Fitting a helical minibinder to the loops of a pentapeptide repeat protein

A site that mixes oily and charged side chains asks two things of a binder: to cover the nonpolar groups, and to leave each charge with either water or a partner. The C-terminal loops of a pentapeptide repeat-containing protein from Burkholderia pseudomallei posed this problem for a helical minibinder of 67 residues. All structures and binding outcomes here were predicted by computer, and none was measured.

Target sequence: MSTLSGNFFVLKNVDSDKILWQGIAASATAAIEAAVATGADLNGIDMCGFDLTGLSCGCAKMAGAEYKGATLRNANLAGSDFTGATFAGADLRGANFGGCVMKGANLSGAMVDEGTSFKGTEW

Starting binder: NKLRRLMGRAGAKIRLAKETGSADLRKDYMDYARSLTISIAIGKGLPPEEYSEASDKELIRKFEALQ

Co-folded model of the target and the binder:
Amino acid sequence: MSTLSGNFFVLKNVDSDKILWQGIAASATAAIEAAVATGADLNGIDMCGFDLTGLSCGCAKMAGAEYKGATLRNANLAGSDFTGATFAGADLRGANFGGCVMKGANLSGAMVDEGTSFKGTEW
Amino acid sequence: NKLRRLMGRAGAKIRLAKETGSADLRKDYMDYARSLTISIAIGKGLPPEEYSEASDKELIRKFEALQ
Repeated sequence: MSTLSGNFFVLKNVDSDKILWQGIAASATAAIEAAVATGADLNGIDMCGFDLTGLSCGCAKMAGAEYKGATLRNANLAGSDFTGATFAGADLRGANFGGCVMKGANLSGAMVDEGTSFKGTEW
Repeated sequence: NKLRRLMGRAGAKIRLAKETGSADLRKDYMDYARSLTISIAIGKGLPPEEYSEASDKELIRKFEALQ
């Protein structure tokens, strides 16, 4: 008899309530990293209020994703598509957005510092 | 505050870009300055695209106007 550890996560589209990924993961960051690893289209994923400190999910397909109030401290998001995404009020200190597509992204009230990188971003 | 620290860092990178004789280092310093200026614009509620698309000369001018 085996035992399962971790918490069950359901990652949904913000508008349609469609389940984009579900499963057992040790943390929210682990769940999202697992979802990205499937190569899935995560457009519109609802991440509002999540603690995603240290998330490593470069080259992700996350147009329209919602990160309102999330923490993305020291996250590596390089090369990702955030077209139309919102980071309103998110904590982006130390986050790497290098090479991201940021067209139409909303960063109103986001926290940034000298560790946050927007090198090579498209707006 | 955070914006003052960002402005200081961006100004320092611009100064280093002007002082170096290396074209590679100058480009690197200006890339950093551009990234920091985008963060400053975000903090001030200004459109980041005006800074991401600016030439190096125009970026310096726009940064000076933010101070």

Each trial mutated the incumbent, the best design up to that point, and was judged against it.

In trial 1, E53->R was predicted to improve binding. The starting binder could not be placed reliably on the target, whereas the variant's R53, on helix 3, hydrogen-bonded to the backbone of target W123. Arginine can donate hydrogen bonds to backbone oxygens, which would repel glutamate, and this may explain the gain. The variant became the incumbent.

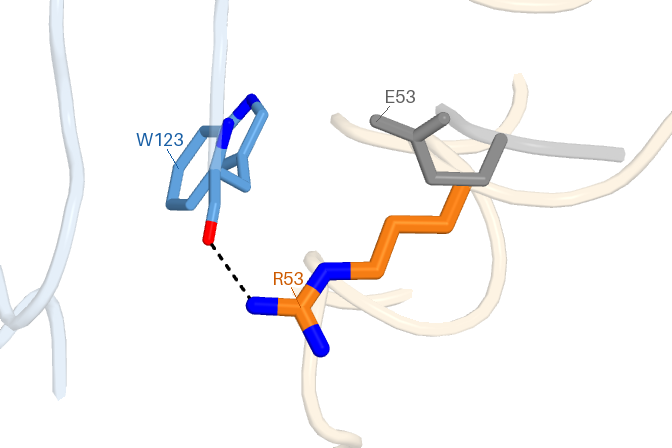
E53->R near target W123, with the old side chain in gray, the new one in orange and the target in blue. Only one of the repeated predictions is pictured each time, with dashes for its possible hydrogen bonds; the text goes by what most predictions agree on, which may be fewer bonds.

Trial 2, Y32->Q, left predicted affinity about the same. On helix 2, Y32 had only grazed target K119. Glutamine rested against that lysine, and binder D28 gained a salt bridge to it. Added contacts need not bring a net benefit, and the mutation was not kept.

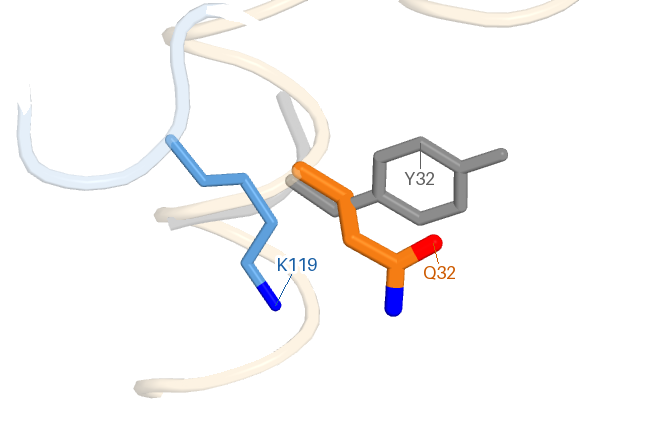
Y32->Q beside target K119.

With R5->Y + I38->M, trial 3 came out far behind in the prediction. On helix 1, R5 had formed a salt bridge with target E114, while I38 on helix 2 had nestled against target F118 and W123. The variant had no dependable binding arrangement, and the loss could not be assigned to either mutation alone. Both were dropped.

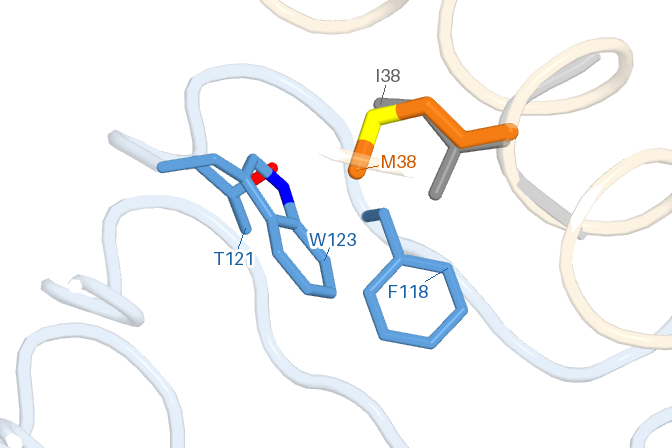
I38->M, with the variant laid onto the earlier design's pose, near target F118, T121 and W123.

The predicted effect of Y32->D + S52->G in trial 4 was strongly positive. D32 replaced tyrosine's glancing contact with a salt bridge to target K119. On helix 3, S52 had hydrogen-bonded to the backbone of target T121 and leaned on W123, which glycine only brushed. Meanwhile, binder I42 gained packing against target A110, and binder R53 against W123. Charge pairing and room for a closer fit may both have helped, though their shares could not be separated. Both mutations were carried forward.

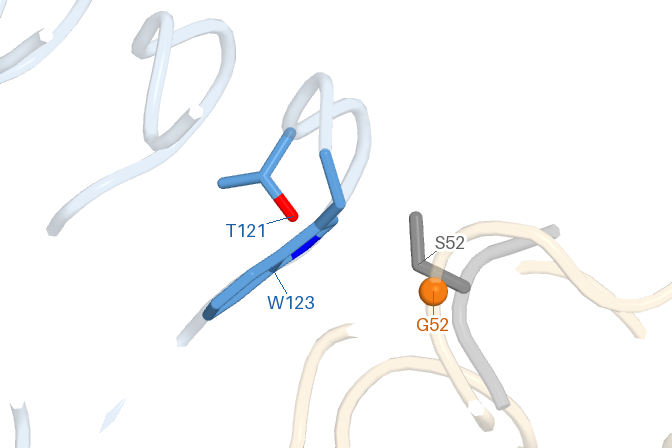
S52->G beside target T121 and W123.

In trial 5, the S35->L variant was predicted to bind far worse. S35, on helix 2, had hydrogen-bonded to the backbone of target F118 while fitting against F118 and K119. With leucine, no reliable complex emerged. Leucine is larger and has no hydroxyl, so crowding, the missing bond or both could have been responsible.

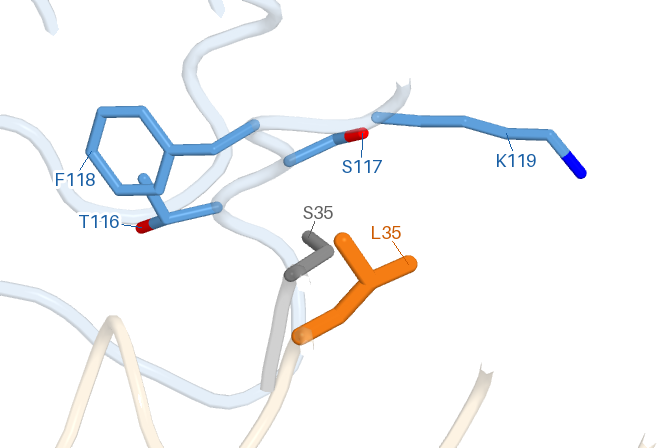
S35->L among target T116, S117, F118 and K119.

Predicted affinity was also much lower after G52->F in trial 6. Glycine had made only marginal contact with target W123, and the phenylalanine variant could not be positioned with confidence. A large ring probably obstructed the approach of helix 3, which suggests that a residue can matter for the space it leaves.

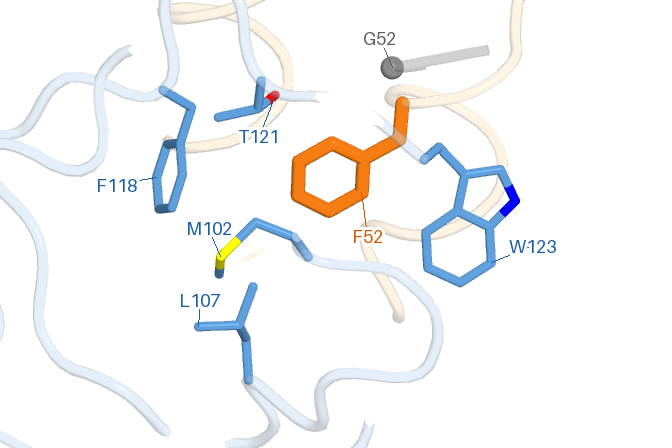
G52->F with target M102, L107, F118, T121 and W123.

Trial 7, I38->T, was predicted to impair binding severely. Threonine still touched target F118 and W123, as isoleucine had, so the contact partners alone did not explain the drop. Both side chains are branched, but threonine is smaller and carries a hydroxyl, which was probably costly to bury against aromatic rings.

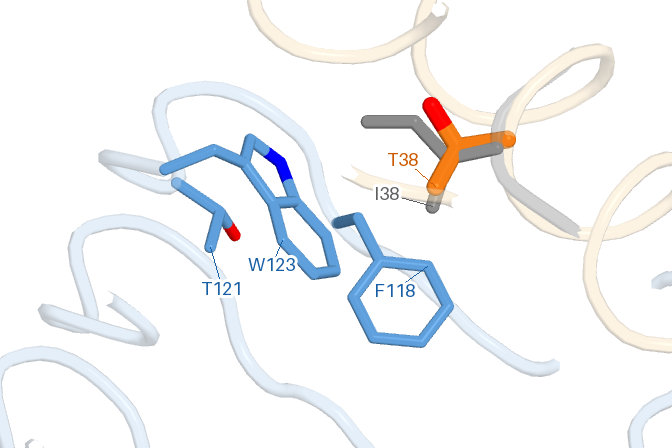
I38->T near target F118, T121 and W123.

G11->A, in trial 8, made no appreciable difference to the prediction. Neither residue kept a lasting contact with the target from this position on helix 1. Alanine generally stabilizes helices more than glycine does, but no advantage showed here, and the incumbent stood.

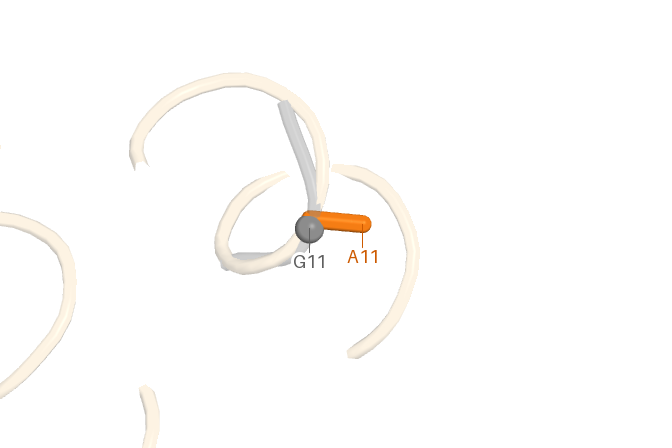
G11->A, with no target residue close enough to be drawn.

In trial 9, R53->F had a negative predicted effect. Arginine had both lain against target W123 and hydrogen-bonded to its backbone, whereas phenylalanine scarcely reached it. An aromatic ring near a tryptophan does not guarantee stacking, and this one could not replace the hydrogen bond.

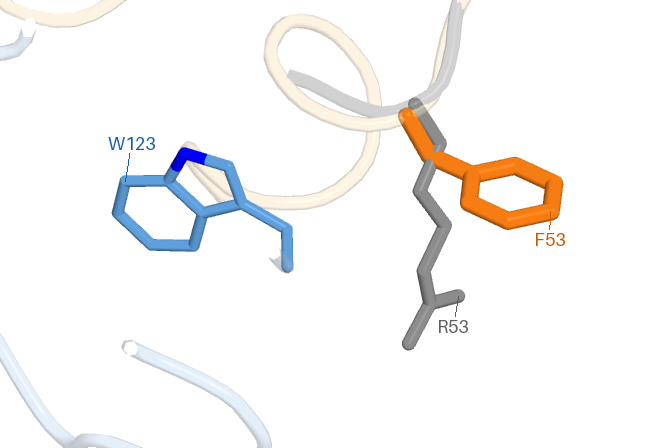
R53->F beside target W123.

The L6->R variant of trial 10 came out behind in the prediction. L6, on helix 1, had rested on target E114. Arginine touched both D113 and E114 but formed a salt bridge with neither, and binder S39 lost its contact with target V112. The longer side chain may have disturbed the neighboring fit without gaining much from its charge.

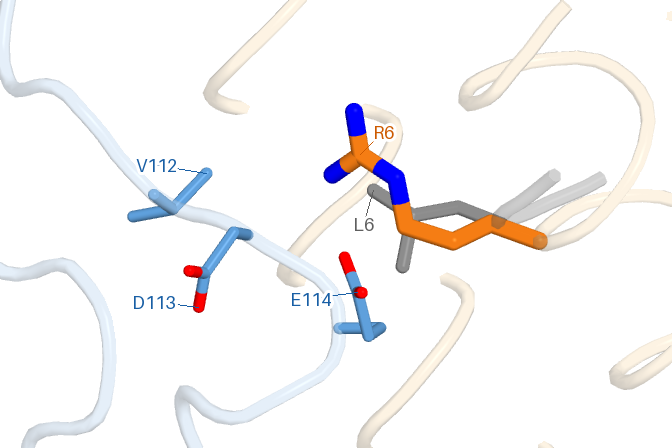
L6->R near target V112, D113 and E114.

For R53->Y in trial 11, predicted affinity was lower. Tyrosine made only faint contact with target W123, giving up arginine's packing and backbone hydrogen bond, and binder R5 no longer packed against target E114. As with phenylalanine, a rigid ring seemed a poor substitute for a long, flexible hydrogen-bond donor.

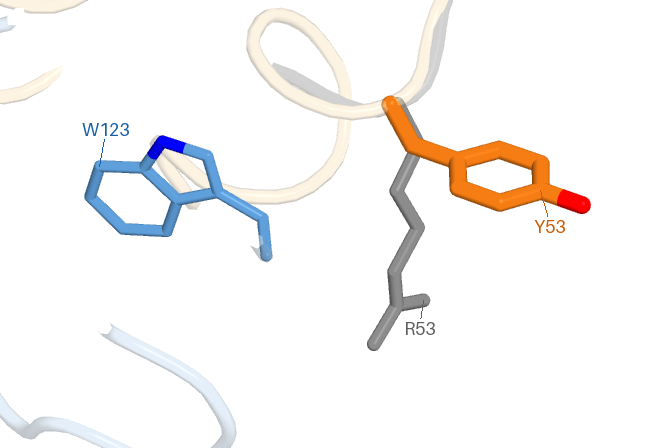
R53->Y beside target W123.

Trial 12, L6->H, was predicted to impair binding. Histidine kept leucine's contact with target E114, and also touched D113 and hydrogen-bonded to its backbone. However, binder S39 again parted from target V112. Both polar replacements shared this loss, suggesting that leucine better preserved the surrounding fit, and L6 stayed.

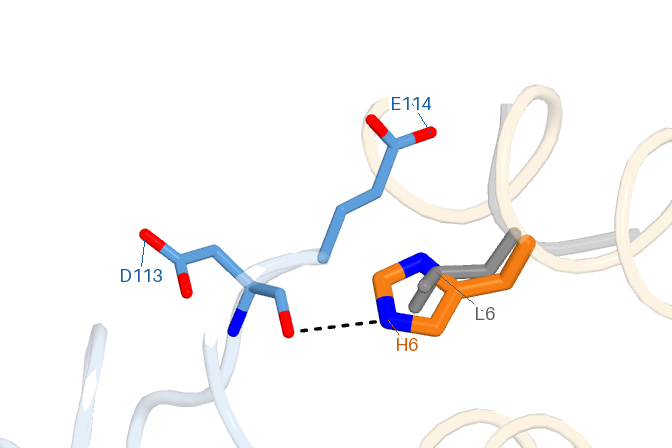
L6->H near target D113 and E114.

In trial 13, L36->Y came out ahead in the prediction. L36, on helix 2, had made no persistent contact with the target, and tyrosine just reached target E114. The larger side chain may have filled out the rim of the interface, although so light a touch did not fully account for the gain. Y36 joined the incumbent.

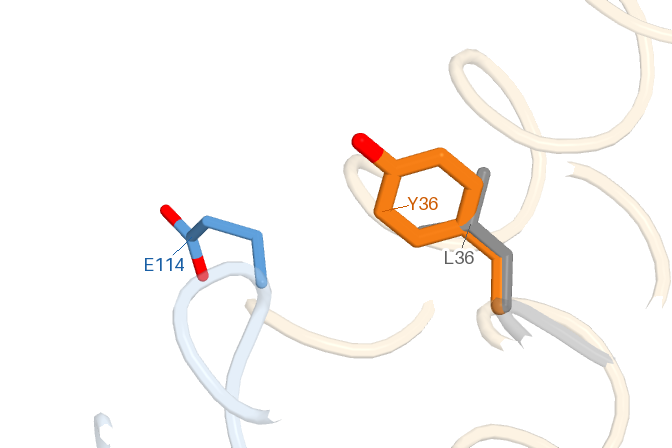
L36->Y beside target E114.

The D28->E + I38->A variant of trial 14 was predicted to bind worse. On helix 2, E28 preserved the salt bridge to target K119, while A38 kept contact with target W123 but lost F118. New packing of binder L6 on target D113, and of binder D32 on K119, did not compensate. Uncovering F118 was a plausible cause, but neither mutation was tested alone, and neither was kept.

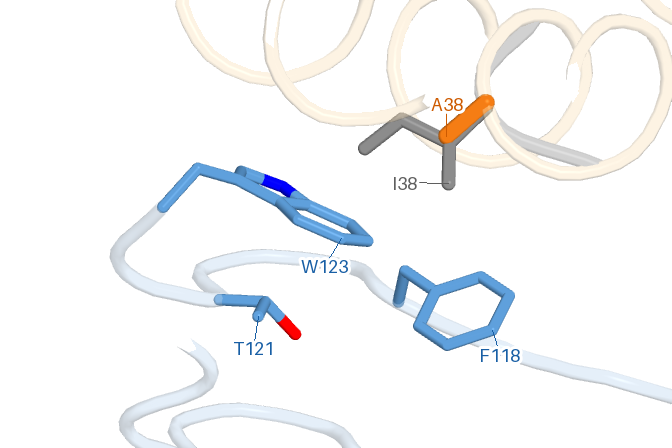
I38->A near target F118, T121 and W123.

G52->N had a strongly negative predicted effect in trial 15. Asparagine pressed against target W123, which glycine had only skimmed, but binder R53 lost its packing on W123 and binder I42 lost target A110. These were the packing contacts gained in trial 4. Together with the phenylalanine result, this suggested that a side chain at position 52 held the binder away from the site.

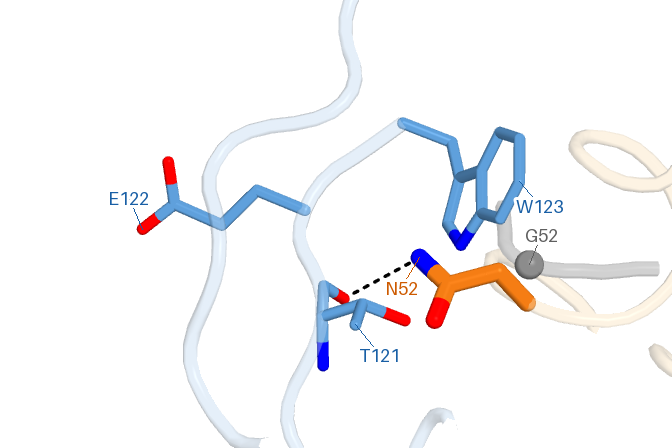
G52->N near target T121, E122 and W123.

Predicted affinity was higher with K2->V in trial 16. At the start of helix 1, K2 had touched target D113 but also sat near the positive charge of target R93. Valine kept the D113 contact while carrying no charge, so relief of repulsion was the likely benefit. This variant became the incumbent.

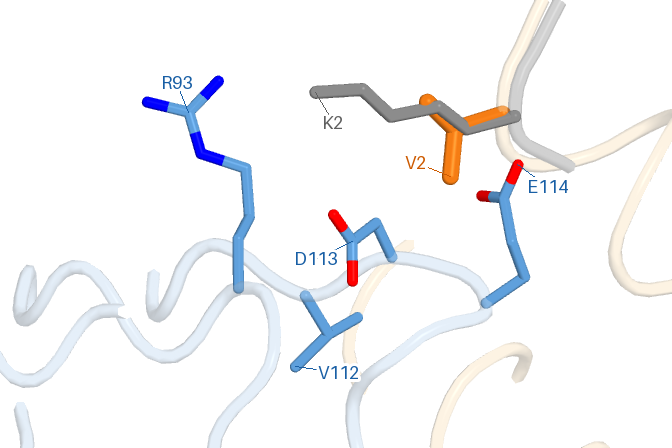
K2->V among target R93, V112, D113 and E114.

In trial 17, R5->E was roughly neutral in the prediction. Glutamate still lay against target E114, although arginine's salt bridge was gone. That ion pair evidently contributed little, perhaps because water screened the charges. The incumbent retained R5.

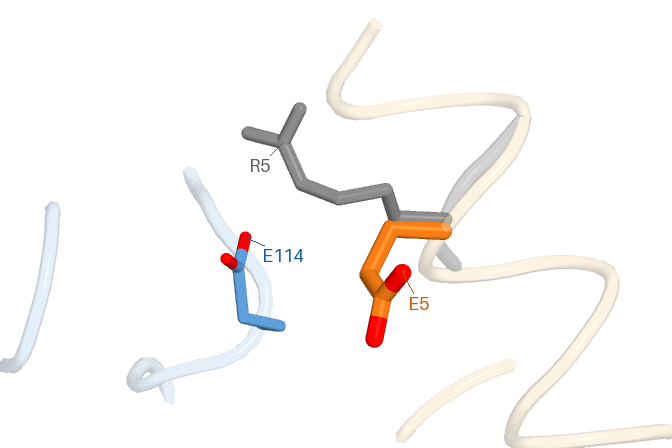
R5->E beside target E114.

Made alone in trial 18, I38->M was predicted to impair binding. Methionine met the same target residues as isoleucine, F118 and W123, so shape may have mattered: its flexible, unbranched chain could have filled the space less snugly. This mutation may thus have contributed to the larger loss in trial 3, though that incumbent was different.

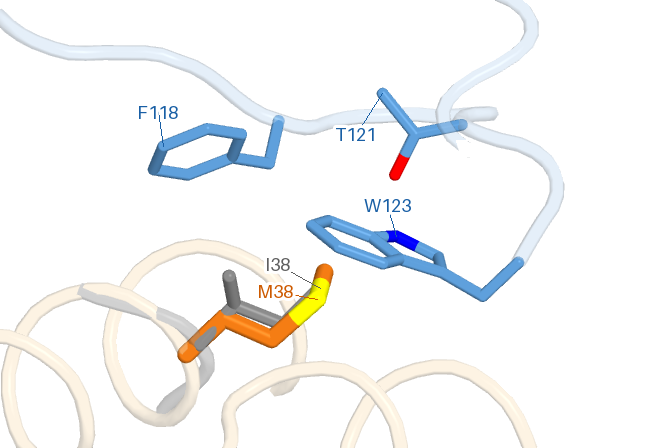
I38->M near target F118, T121 and W123.

Trial 19, S35->F + S39->W, fell far behind in the prediction. On helix 2, S35 had hydrogen-bonded to the backbone of target F118, and S39 had sat against target V112. With both serines replaced by large rings, no trustworthy complex was modelled. Crowding was a likely cause, but since leucine at 35 had been disruptive by itself, this said little about position 39 alone.

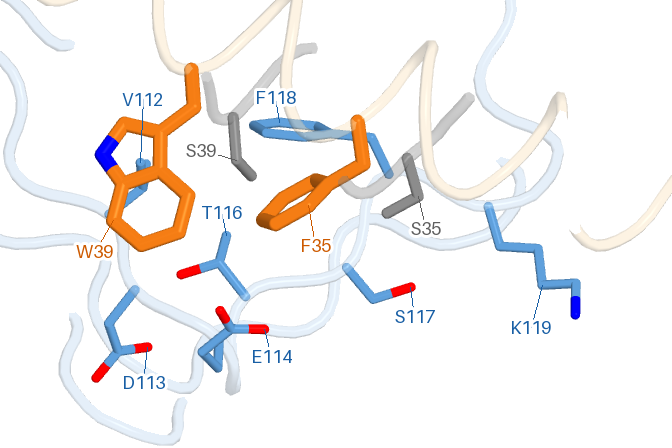
S35->F + S39->W with target V112, D113, E114, T116, S117, F118 and K119.

The best design overall was the incumbent from trial 16, carrying K2->V + Y32->D + L36->Y + S52->G + E53->R. It was predicted to bind far better than the start, and its interface was modelled with confidence.

Final binder: NVLRRLMGRAGAKIRLAKETGSADLRKDYMDDARSYTISIAIGKGLPPEEYGRASDKELIRKFEALQ

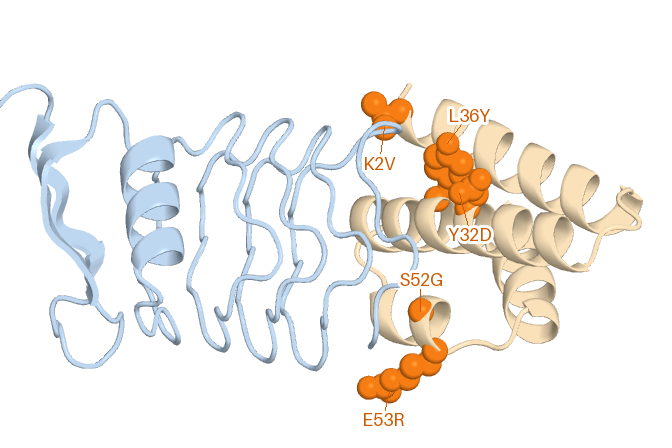
The whole final complex, with the target in pale blue, the binder in pale orange and side chains that differ from the start as orange spheres.

The predictions favored a binder whose helix 2 covered the target's nonpolar residues, with I38 against F118 and W123, and I42 against L107, A110, V112 and F118. At 38, isoleucine was preferred to threonine or methionine. On the same helix, the preferred design had a small hydrogen-bonding serine at 35 for the target backbone, and acidic residues at 28 and 32 facing target K119.

Around target W123, where binder P48 and E49 also packed, the predictions favored glycine at 52 and arginine at 53. Along target D113 and E114, they favored uncharged valine at binder position 2, leucine at 6 and tyrosine at 36, while tolerating either charge at 5. They argued against bulk at 35 or 52, aromatic rings at 53, polar replacements at 6 or 38, and a positive charge near target R93.